# Designing an antibody against a DUF4258 protein

The target was a DUF4258 domain-containing protein from Chloroflexota, possibly just one domain of it.

Target sequence: MPYRVSNHAREEAQRRGIPMELIQQVMASPGQIVAAHRGRNAYQSKVEIDGALYLVRIIVELGDPTSIITVYRTSKIEKYWSSDE

Its binding site spanned helices, strands and loops, and was rich in positive charge. The binder was an antibody Fv, numbered here sequentially along each chain.

Starting design: VH: QVQLKQSGAELMKPGASVKISCKATGYTFTYYEYEWVKQRPGHGLEWIGEIFPAENLINYNEKFKGKATLTADTSSNTAYMQLSSLTSEDSAVYYCARDSSKEDEEDDDDRIAFWGQGTSVTVSS VL: DIQLTQSPASLSASVGETVTITCRASGNIENMLAWYQQKQGKSPQLLVYNTDDLEDGVPSRFSGSGSGTQYSLKINSLQPEDFGNYYCQHQAEYPLTFGGGTKLELK

In silico complex, binder last:
């Protein structure tokens, strides 16, 4: 699926230590895709970073092309992880 | 510390335009989306639209397309809303507010927690 | 557009009572609902976001609940400073509409 990465998402990925290759992996094979605010989707996966488990969340606005709006990681996995999957 | 300061009250004639400012202080302006809300006496709160200055992404309530124009100036950390072709229906208090959805290092909790003080616009008859 | 219907439109209650305000959505908003309090002449103030997450500094007597299309704000042990207007708002899709409001008056 083609997508673009917004300038903001690139800056946030760099600031938060999320490598672009990790973003590519999550976008290619997300653990879950869930609803996010404003009609967006979150592509998300559990990922070990520096020995700790995180949920990497990629906030995506569907379109032509689909755009990655922002990216972050959180240790609060249960807050965002859907039990239906 | 986090503050949104809006421009002062406006008394306007029908058919004129007005531009309301919303100055951000105490944080990085471009990390957030800015909401605009209308409140007429007896009509509650109406969502006008939002702007994400970092990406220049703007979303309008269809009801306000052609009435409201949202802009931002990242050099002055200020969001703006212009109202055109004013009528008495435009007499209201207008709020700007900050969405906090994109800044938390560990969480990205979408919430509209910080509001400006409001700007009263009165259109004379 | 998703419409929000708040009820009741107005409510009178005494200090110490428990009150509940409801917000019904015309479509599933997947828990993306916020509650605001607005006192006369003041800006709205966030109370609850994402249905049941309490904003920092808001007293624990406020609580939110709901899912799908049905949501509620509950105020336990009502205090004099709790009177004013209450609004729900969803953030599930654009436009981010508000409910019509509920006026809470102290007896």
């Amino acid at each position: 699926m083609p997508y673009r990465v917004s300038n903001h998402a690139r800056e946030e990925a760099q600031r938060r230590g999320i490598p672009m290759e990790l973003i590519q992996q999550v976008m290619a094979s997300p653990g879950q895709i869930v609803a996010a605010h404003r009609g967006r989707n979150a592509y998300q996966s559990k990922v070990e970073i520096d020995g700790a488990l995180y949920l990497v969340r990629i906030i995506v606005e569907l379109g032509d092309p689909t755009s990655i709006i922002t990216v972050y990681r959180t240790s609060k996995i249960e807050k965002y992880w859907s039990s239906d999957e | 510390q986090v503050q949104l300061k809006q421009s002062g009250a406006e008394l306007m004639k029908p058919g004129a335009s007005v531009k309301i400012s919303c100055k951000a202080t105490g944080y990085t302006f471009t990390y957030y989306e800015y909401e605009w809300v209308k409140q007429r006496p007896g009509h509650g709160l109406e969502w006008i639209g939002e702007i994400f200055p970092a990406e220049n992404l703007i979303n309008y309530n269809e009801k306000f397309k052609g009435k409201a124009t949202l802009t931002a100036d990242t050099s002055s950390n200020t969001a703006y809303m212009q109202l055109s072709s004013l009528t008495s229906e435009d007499s209201a208090v207008y709020y700007c507010a900050r969405d906090s959805s994109k800044e938390d290092e560990e969480d990205d909790d979408d919430r509209i927690a910080f509001w400006g003080q409001g700007t009263s616009v009165t259109v004379s008859s | 557009d998703i419409q929000l219907t708040q009820s009741p439109a107005s409510l009178s209650a005494s200090v110490g009572e428990t009150v509940t305000i409801t917000c019904r959505a015309s479509g599933n908003i997947e828990n993306m609902l916020a509650w605001y309090q607005q006192k006369q002449g003041k800006s709205p103030q966030l109370l609850v976001y994402n249905t049941d997450d309490l904003e920092d500094g808001v007293p624990s007597r406020f609580s939110g609940s709901g899912s799908g299309t049905q949501y509620s704000l509950k105020i336990n042990s009502l205090q004099p400073e709790d009177f004013g207007n209450y609004y729900c708002q969803h953030q599930a899709e654009y436009p981010l509409t508000f409910g019509g409001g509920t006026k809470l008056e102290l007896k």

On the target, a loop carrying Arg38 lay between His37 and Arg40. The site also included helical His8, Arg15 and Arg16, a strand holding Ile69 and Tyr72, and a stretch from Thr74 to Tyr80. Every structure and outcome below came from computation, not experiment.

Each mutant was built from, and compared with, the incumbent, the best design so far. Binder residues are marked heavy-chain or light-chain; unmarked residues are the target's.

## Light-chain Tyr94Leu

Under light-chain Tyr94Leu, predicted affinity for the target went up. Both side chains rested against Arg38 from CDR-L3. With leucine, some neighbouring contacts to Arg38 disappeared, but heavy-chain Phe52 reached Ile69 and heavy-chain Asp108 engaged Arg57 and Tyr80. The smaller residue may have let the interface settle differently. This mutant became the incumbent.

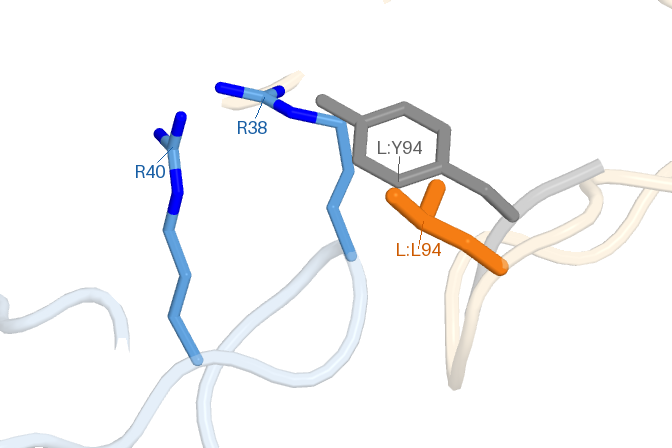
Light-chain Tyr94Leu beside Arg38 and Arg40, with the old side chain gray, the new one orange and target residues blue. Dashes in these pictures mark polar contacts in a single prediction; a bond that most other predictions lack is treated as absent in the text.

## Heavy-chain Glu33Phe

In the modelling, heavy-chain Glu33Phe appeared to compromise binding. The CDR-H1 glutamate had formed salt bridges with Arg38 and Arg40, whereas phenylalanine merely leaned on Arg40. Heavy-chain Glu35 regained a bridge to Arg38, but that apparently could not replace an acid serving both arginines.

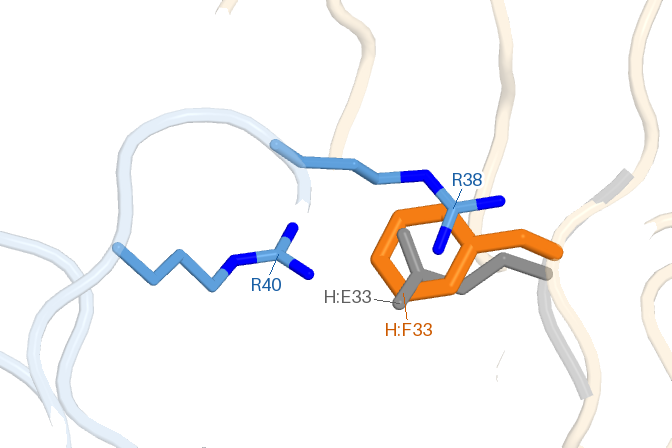
Heavy-chain Glu33Phe with Arg38 and Arg40.

## Heavy-chain Glu55Phe/Glu106Asp and light-chain Asp53Asn/Ala92Tyr

Predicted affinity following heavy-chain Glu55Phe/Glu106Asp and light-chain Asp53Asn/Ala92Tyr turned out higher. In CDR-H2, heavy-chain Phe55 gave up a salt bridge to Arg4 and hydrogen bonds to the Asn7 and His8 backbone, but spread across Arg4, Val5, Ser6, Ser67 and Ile69, a partly nonpolar patch. Heavy-chain Asp106 kept the hydrogen bonds to Thr74 and Ser75.

Light-chain Tyr92 added a backbone hydrogen bond with Arg38 to the one with Gly39, while light-chain Asn53 made no lasting contact. No single swap could be credited, and all four passed into the new incumbent.

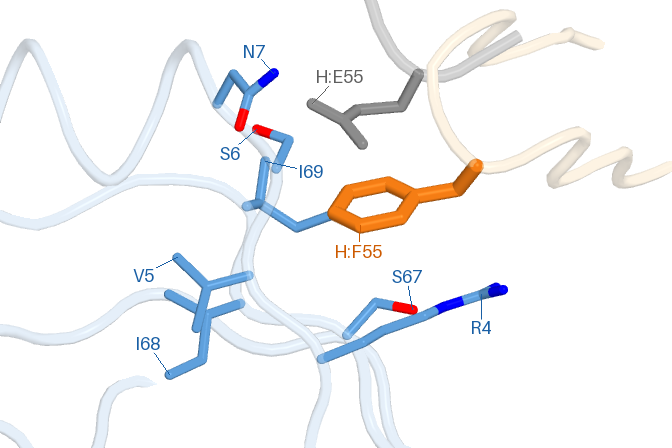
Heavy-chain Glu55Phe with Arg4, Val5, Ser6, Ser67 and Ile69.

## Heavy-chain Glu103Lys

With heavy-chain Glu103Lys, the binder was predicted to grip the target worse. This CDR-H3 glutamate had no stable partner, while lysine touched Thr70 and made a backbone hydrogen bond to Arg16. Reversing the charge near a basic surface probably outweighed those additions.

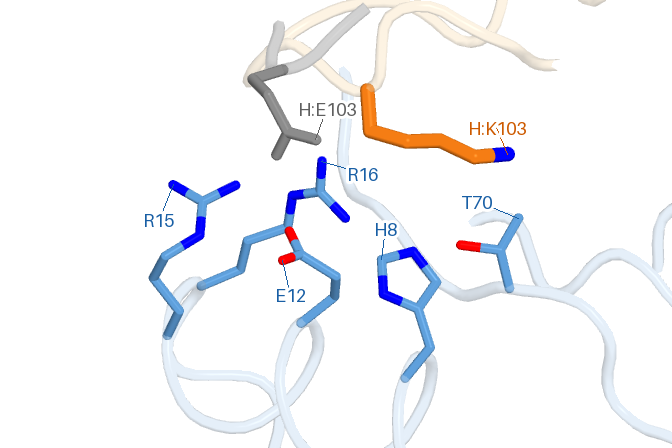
Heavy-chain Glu103Lys with Arg15, Arg16 and Thr70.

## Heavy-chain Glu105Tyr

Under heavy-chain Glu105Tyr, computed affinity fell sharply. Glutamate had only grazed Arg16 and Tyr72 through Thr74. Tyrosine lay against Arg16, but bonds from other binder residues to His37 and Arg38 vanished. A lightly engaged acid may still have supplied attraction or helped shape CDR-H3.

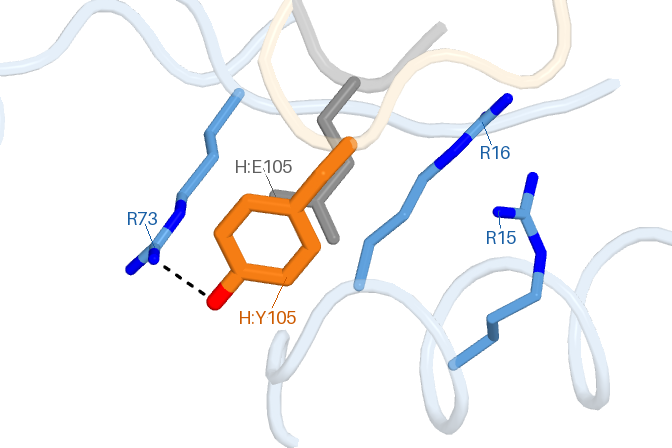
Heavy-chain Glu105Tyr with Arg15, Arg16 and Arg73.

## Heavy-chain Glu33Gln/Asp107Leu/Asp110Thr and light-chain Leu94Tyr

Together, heavy-chain Glu33Gln/Asp107Leu/Asp110Thr and light-chain Leu94Tyr appeared to compromise modelled binding severely. Heavy-chain Gln33 and Thr110 offered hydrogen bonds where acids had formed salt bridges to arginine. Heavy-chain Leu107 abandoned Lys76, Lys79 and Tyr80 for Tyr72, light-chain Tyr94 stayed against Arg38, and the pose shifted. Removing three acids was plausibly costly, though the swaps could not be judged separately.

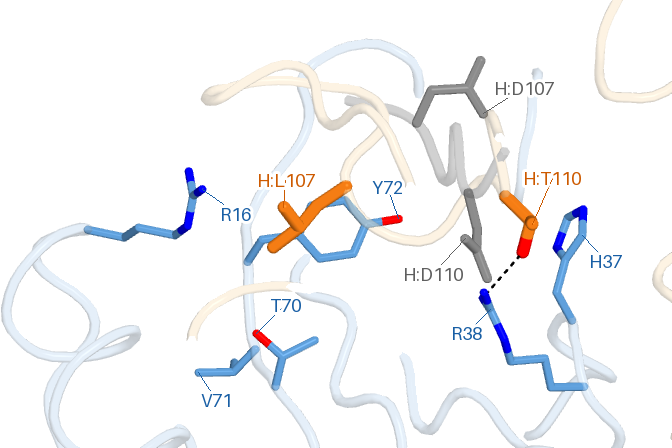
Heavy-chain Asp107Leu/Asp110Thr with His37, Arg38 and Tyr72, the old binder overlaid on the new pose.

## Heavy-chain Tyr31Val

Predicted affinity following heavy-chain Tyr31Val turned out lower. The CDR-H1 tyrosine had touched His8 and hydrogen-bonded to Glu11. Valine kept only the His8 contact, suggesting that tyrosine's reach and hydroxyl group mattered.

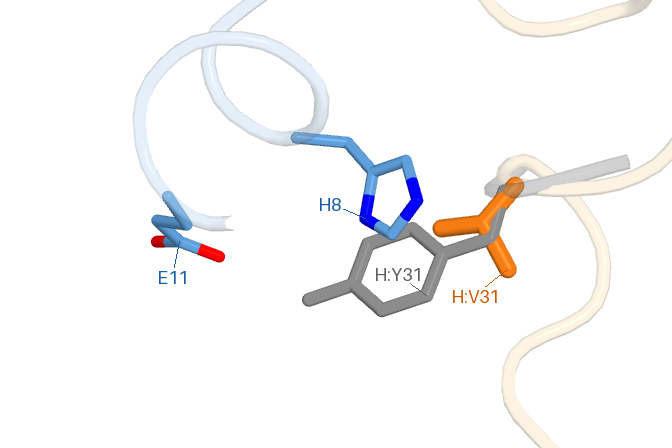
Heavy-chain Tyr31Val with His8 and Glu11.

## Heavy-chain Asp104Glu/Asp106Trp and light-chain Met32Ser/Gln91Thr

With heavy-chain Asp104Glu/Asp106Trp and light-chain Met32Ser/Gln91Thr, the binder was predicted to grip far worse. The complex could not be modelled reliably, so the new contacts were unknown. Previously, heavy-chain Asp104 had brushed Arg16 and heavy-chain Asp106 had bonded to Thr74 and Ser75. Light-chain Met32 had covered Ala36 and His37, and light-chain Gln91 had paired backbones with Arg38. Disturbing both regions may have been too much.

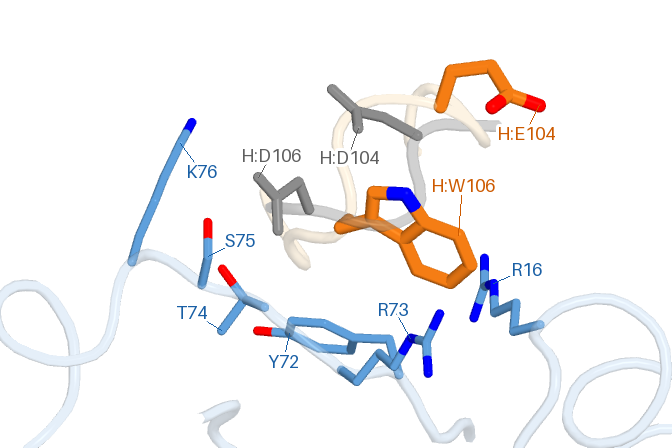
Heavy-chain Asp104Glu/Asp106Trp with Arg16, Thr74 and Ser75.

## Heavy-chain Asp99Glu

Under heavy-chain Asp99Glu, predicted affinity went down. The CDR-H3 aspartate had bridged to Arg38; glutamate paired with Arg15 in a different pose. The charge was unchanged, so side-chain length seemed to matter.

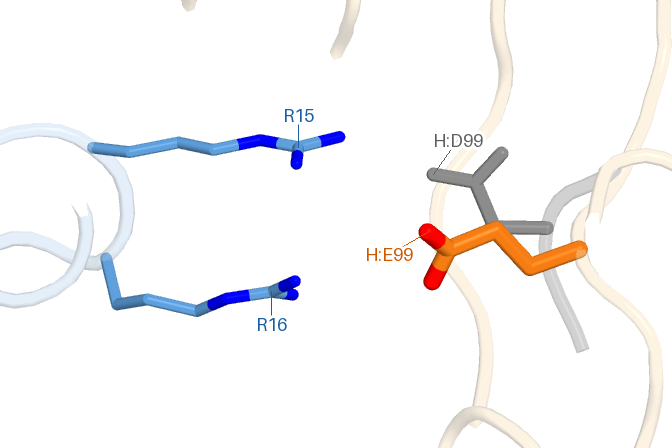
Heavy-chain Asp99Glu with Arg15 and Arg16, the old binder overlaid on the new pose.

## Light-chain Leu94Tyr

In the modelling, light-chain Leu94Tyr appeared to compromise binding badly. Tyrosine still met Arg38, but heavy-chain Tyr31 lost its bond to Glu11 and heavy-chain Phe55 its bond to Arg4, despite new contacts elsewhere. This reversal again favored leucine, perhaps through its effect on the overall fit. It also showed that the earlier mutant containing this swap need not have suffered from lost acids alone.

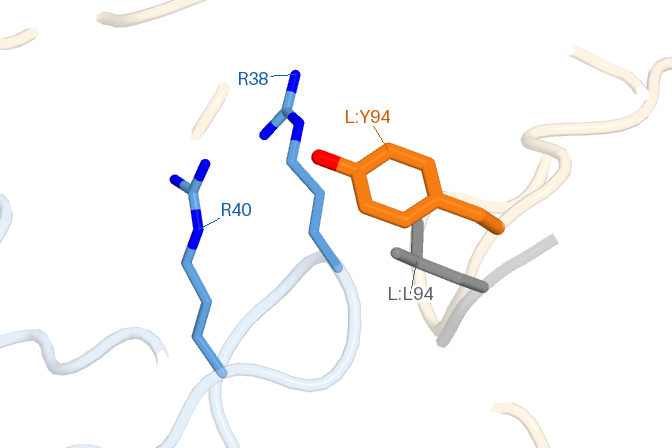
Light-chain Leu94Tyr with Arg38 and Arg40.

## Heavy-chain Lys102Leu

Predicted affinity following heavy-chain Lys102Leu was essentially unchanged. The CDR-H3 lysine had skimmed Arg16. Leucine made a backbone hydrogen bond to it and nestled against Thr70 and Tyr72, but the extra contacts brought no clear benefit, and the incumbent stayed.

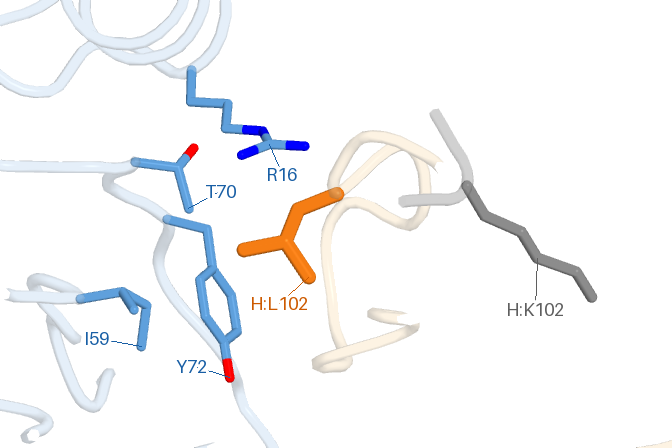
Heavy-chain Lys102Leu with Arg16, Thr70 and Tyr72, the old binder overlaid on the new pose.

## Heavy-chain Asp106Phe

With heavy-chain Asp106Phe, the binder was expected to grip much worse. Phenylalanine traded the hydrogen bonds with Thr74 and Ser75 for contact with Arg16 and Tyr72. The pose shifted, and heavy-chain Asp108 lost its bonds to Arg57 and Tyr80. The aspartate seemed to anchor the loop in a way a nonpolar ring could not.

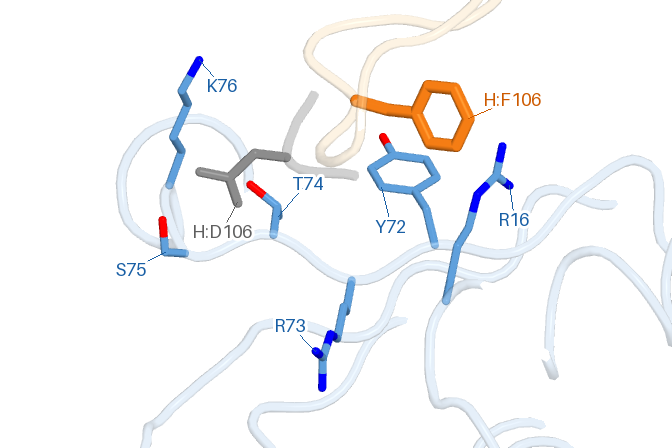
Heavy-chain Asp106Phe with Arg16, Tyr72, Thr74 and Ser75.

## Heavy-chain Lys102Ile

Under heavy-chain Lys102Ile, computed affinity declined. Isoleucine only brushed Arg16 and Thr70, while heavy-chain Glu35 and light-chain Tyr92 lost bonds to Arg38. Since leucine had been tolerated, branching close to the backbone was a likelier cause than the lost charge.

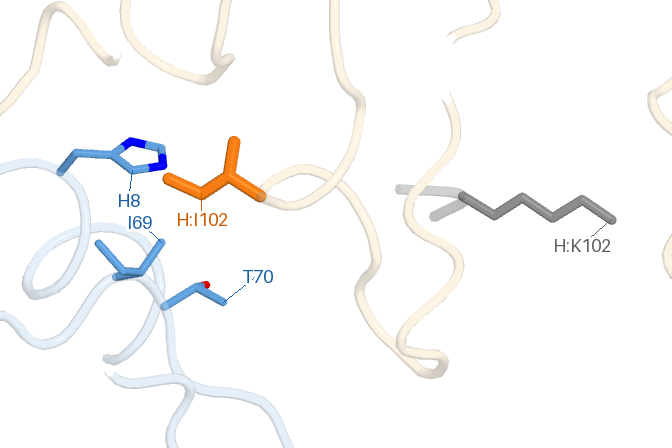
Heavy-chain Lys102Ile with Ile69 and Thr70, the old binder overlaid on the new pose.

## Heavy-chain Asp107Tyr

In the modelling, heavy-chain Asp107Tyr appeared to weaken binding. Aspartate had bridged Lys76 and Lys79 and hydrogen-bonded to Tyr80. Tyrosine instead lay among Ala36, His37, Ile59, Thr70 and Tyr72, bonding to Arg40 and the His37 backbone. Its neighbours in CDR-H3 lost hydrogen bonds, so this broad contact probably came at the expense of the loop's arrangement.

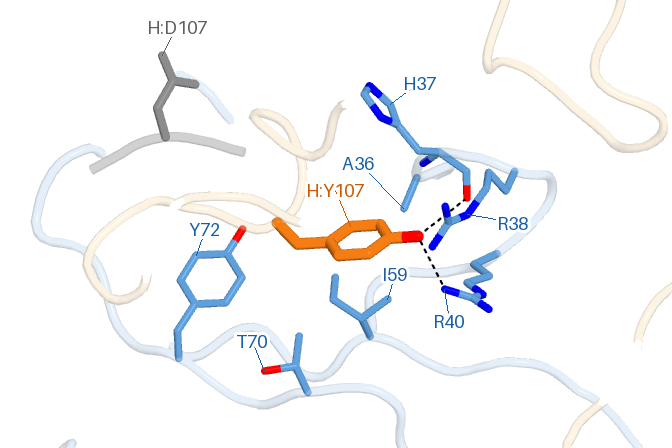
Heavy-chain Asp107Tyr with His37, Arg40, Ile59 and Tyr72, the old binder overlaid on the new pose.

## Heavy-chain Leu57Met/Glu105Val/Asp106Gly/Asp110Phe

Predicted affinity following heavy-chain Leu57Met/Glu105Val/Asp106Gly/Asp110Phe turned out far lower. Methionine added Ile69 to an existing Glu61 contact, but valine found no steady partner and glycine lost the bonds to Thr74 and Ser75. Phenylalanine kept touching His37 without the salt bridge to Arg38. Stripping acids from CDR-H3 was a likely cause, though no swap was isolated.

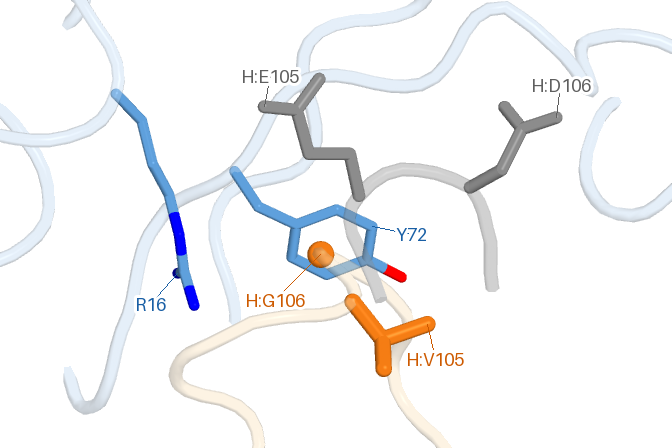
Heavy-chain Glu105Val/Asp106Gly with Arg16 and Tyr72, the old binder overlaid on the new pose.

## Heavy-chain Phe52Tyr

With heavy-chain Phe52Tyr, the binder was predicted to grip the target better. Both CDR-H2 rings sat against Ile69, and heavy-chain Asp106 gained contact with Thr74. The added hydroxyl had no evident target partner, so the contacts did not clearly explain the gain. This mutant became the incumbent.

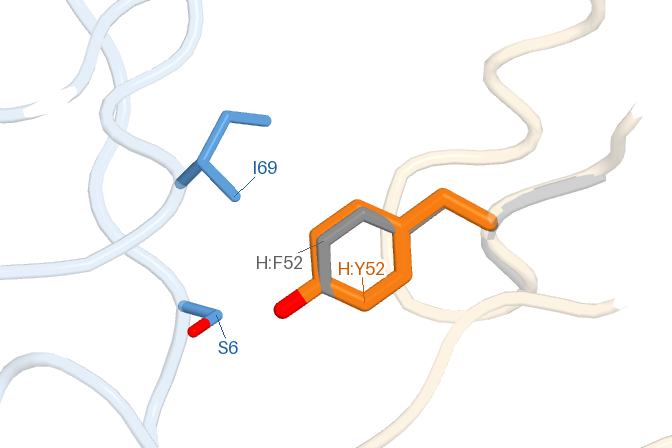
Heavy-chain Phe52Tyr with Ser6 and Ile69.

## Light-chain Met32Leu

Under light-chain Met32Leu, predicted affinity dropped. The CDR-L1 methionine had spanned Ala36 and His37, while leucine reached only His37. Light-chain Asn50 also lost its bond to His37, and heavy-chain Asp108 its bridge to Arg57. A flexible, unbranched side chain apparently fitted better.

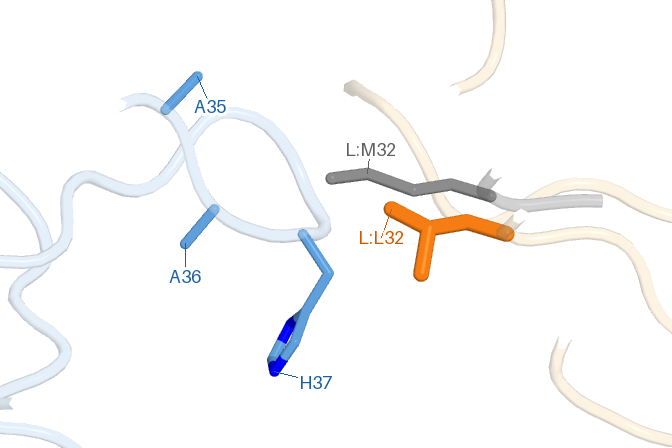
Light-chain Met32Leu with Ala35, Ala36 and His37.

## What this target wants

The best design carried heavy-chain Phe52Tyr/Glu55Phe/Glu106Asp and light-chain Asp53Asn/Ala92Tyr/Tyr94Leu. It was predicted to bind far better than the starting design, with a confidently modelled interface.

Final design: VH: QVQLKQSGAELMKPGASVKISCKATGYTFTYYEYEWVKQRPGHGLEWIGEIYPAFNLINYNEKFKGKATLTADTSSNTAYMQLSSLTSEDSAVYYCARDSSKEDEDDDDDRIAFWGQGTSVTVSS VL: DIQLTQSPASLSASVGETVTITCRASGNIENMLAWYQQKQGKSPQLLVYNTDNLEDGVPSRFSGSGSGTQYSLKINSLQPEDFGNYYCQHQYELPLTFGGGTKLELK

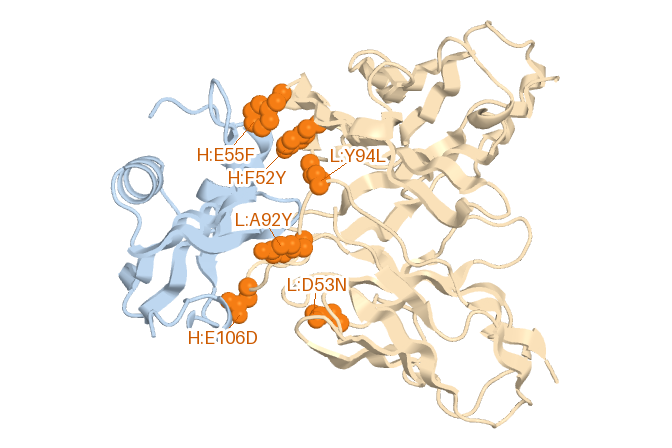
The final complex, with the target pale blue, the binder pale orange and side chains that differ from the start as orange spheres.

The predictions favored acids around the target's basic residues. Heavy-chain Glu33, Glu35, Glu50, Asp99 and Asp110 surrounded Arg38, which also paired backbones with light-chain Gln91 and Tyr92. In the heavy chain's CDR-H3, Glu105, Asp106, Asp107 and Asp108 held the target's Arg15, Thr74 and Ser75, Lys76 and Lys79, and Arg57, respectively.

Aromatic rings suited a separate region: heavy-chain Tyr31 at His8 and Glu11, heavy-chain Tyr52 at Ile69 and, though never tested alone, heavy-chain Phe55 along Arg4 through Ser6. The light chain did better with leucine at position 94 beside Arg38 and methionine at position 32 over Ala36 and His37.

The predictions disfavored replacing the acids at heavy-chain positions 33 and 105 to 107 with rings, reversing the charge at 103, lengthening the acid at 99 or placing isoleucine at 102. Extra contacts were no reliable gain when they displaced the salt bridges and hydrogen bonds already in place.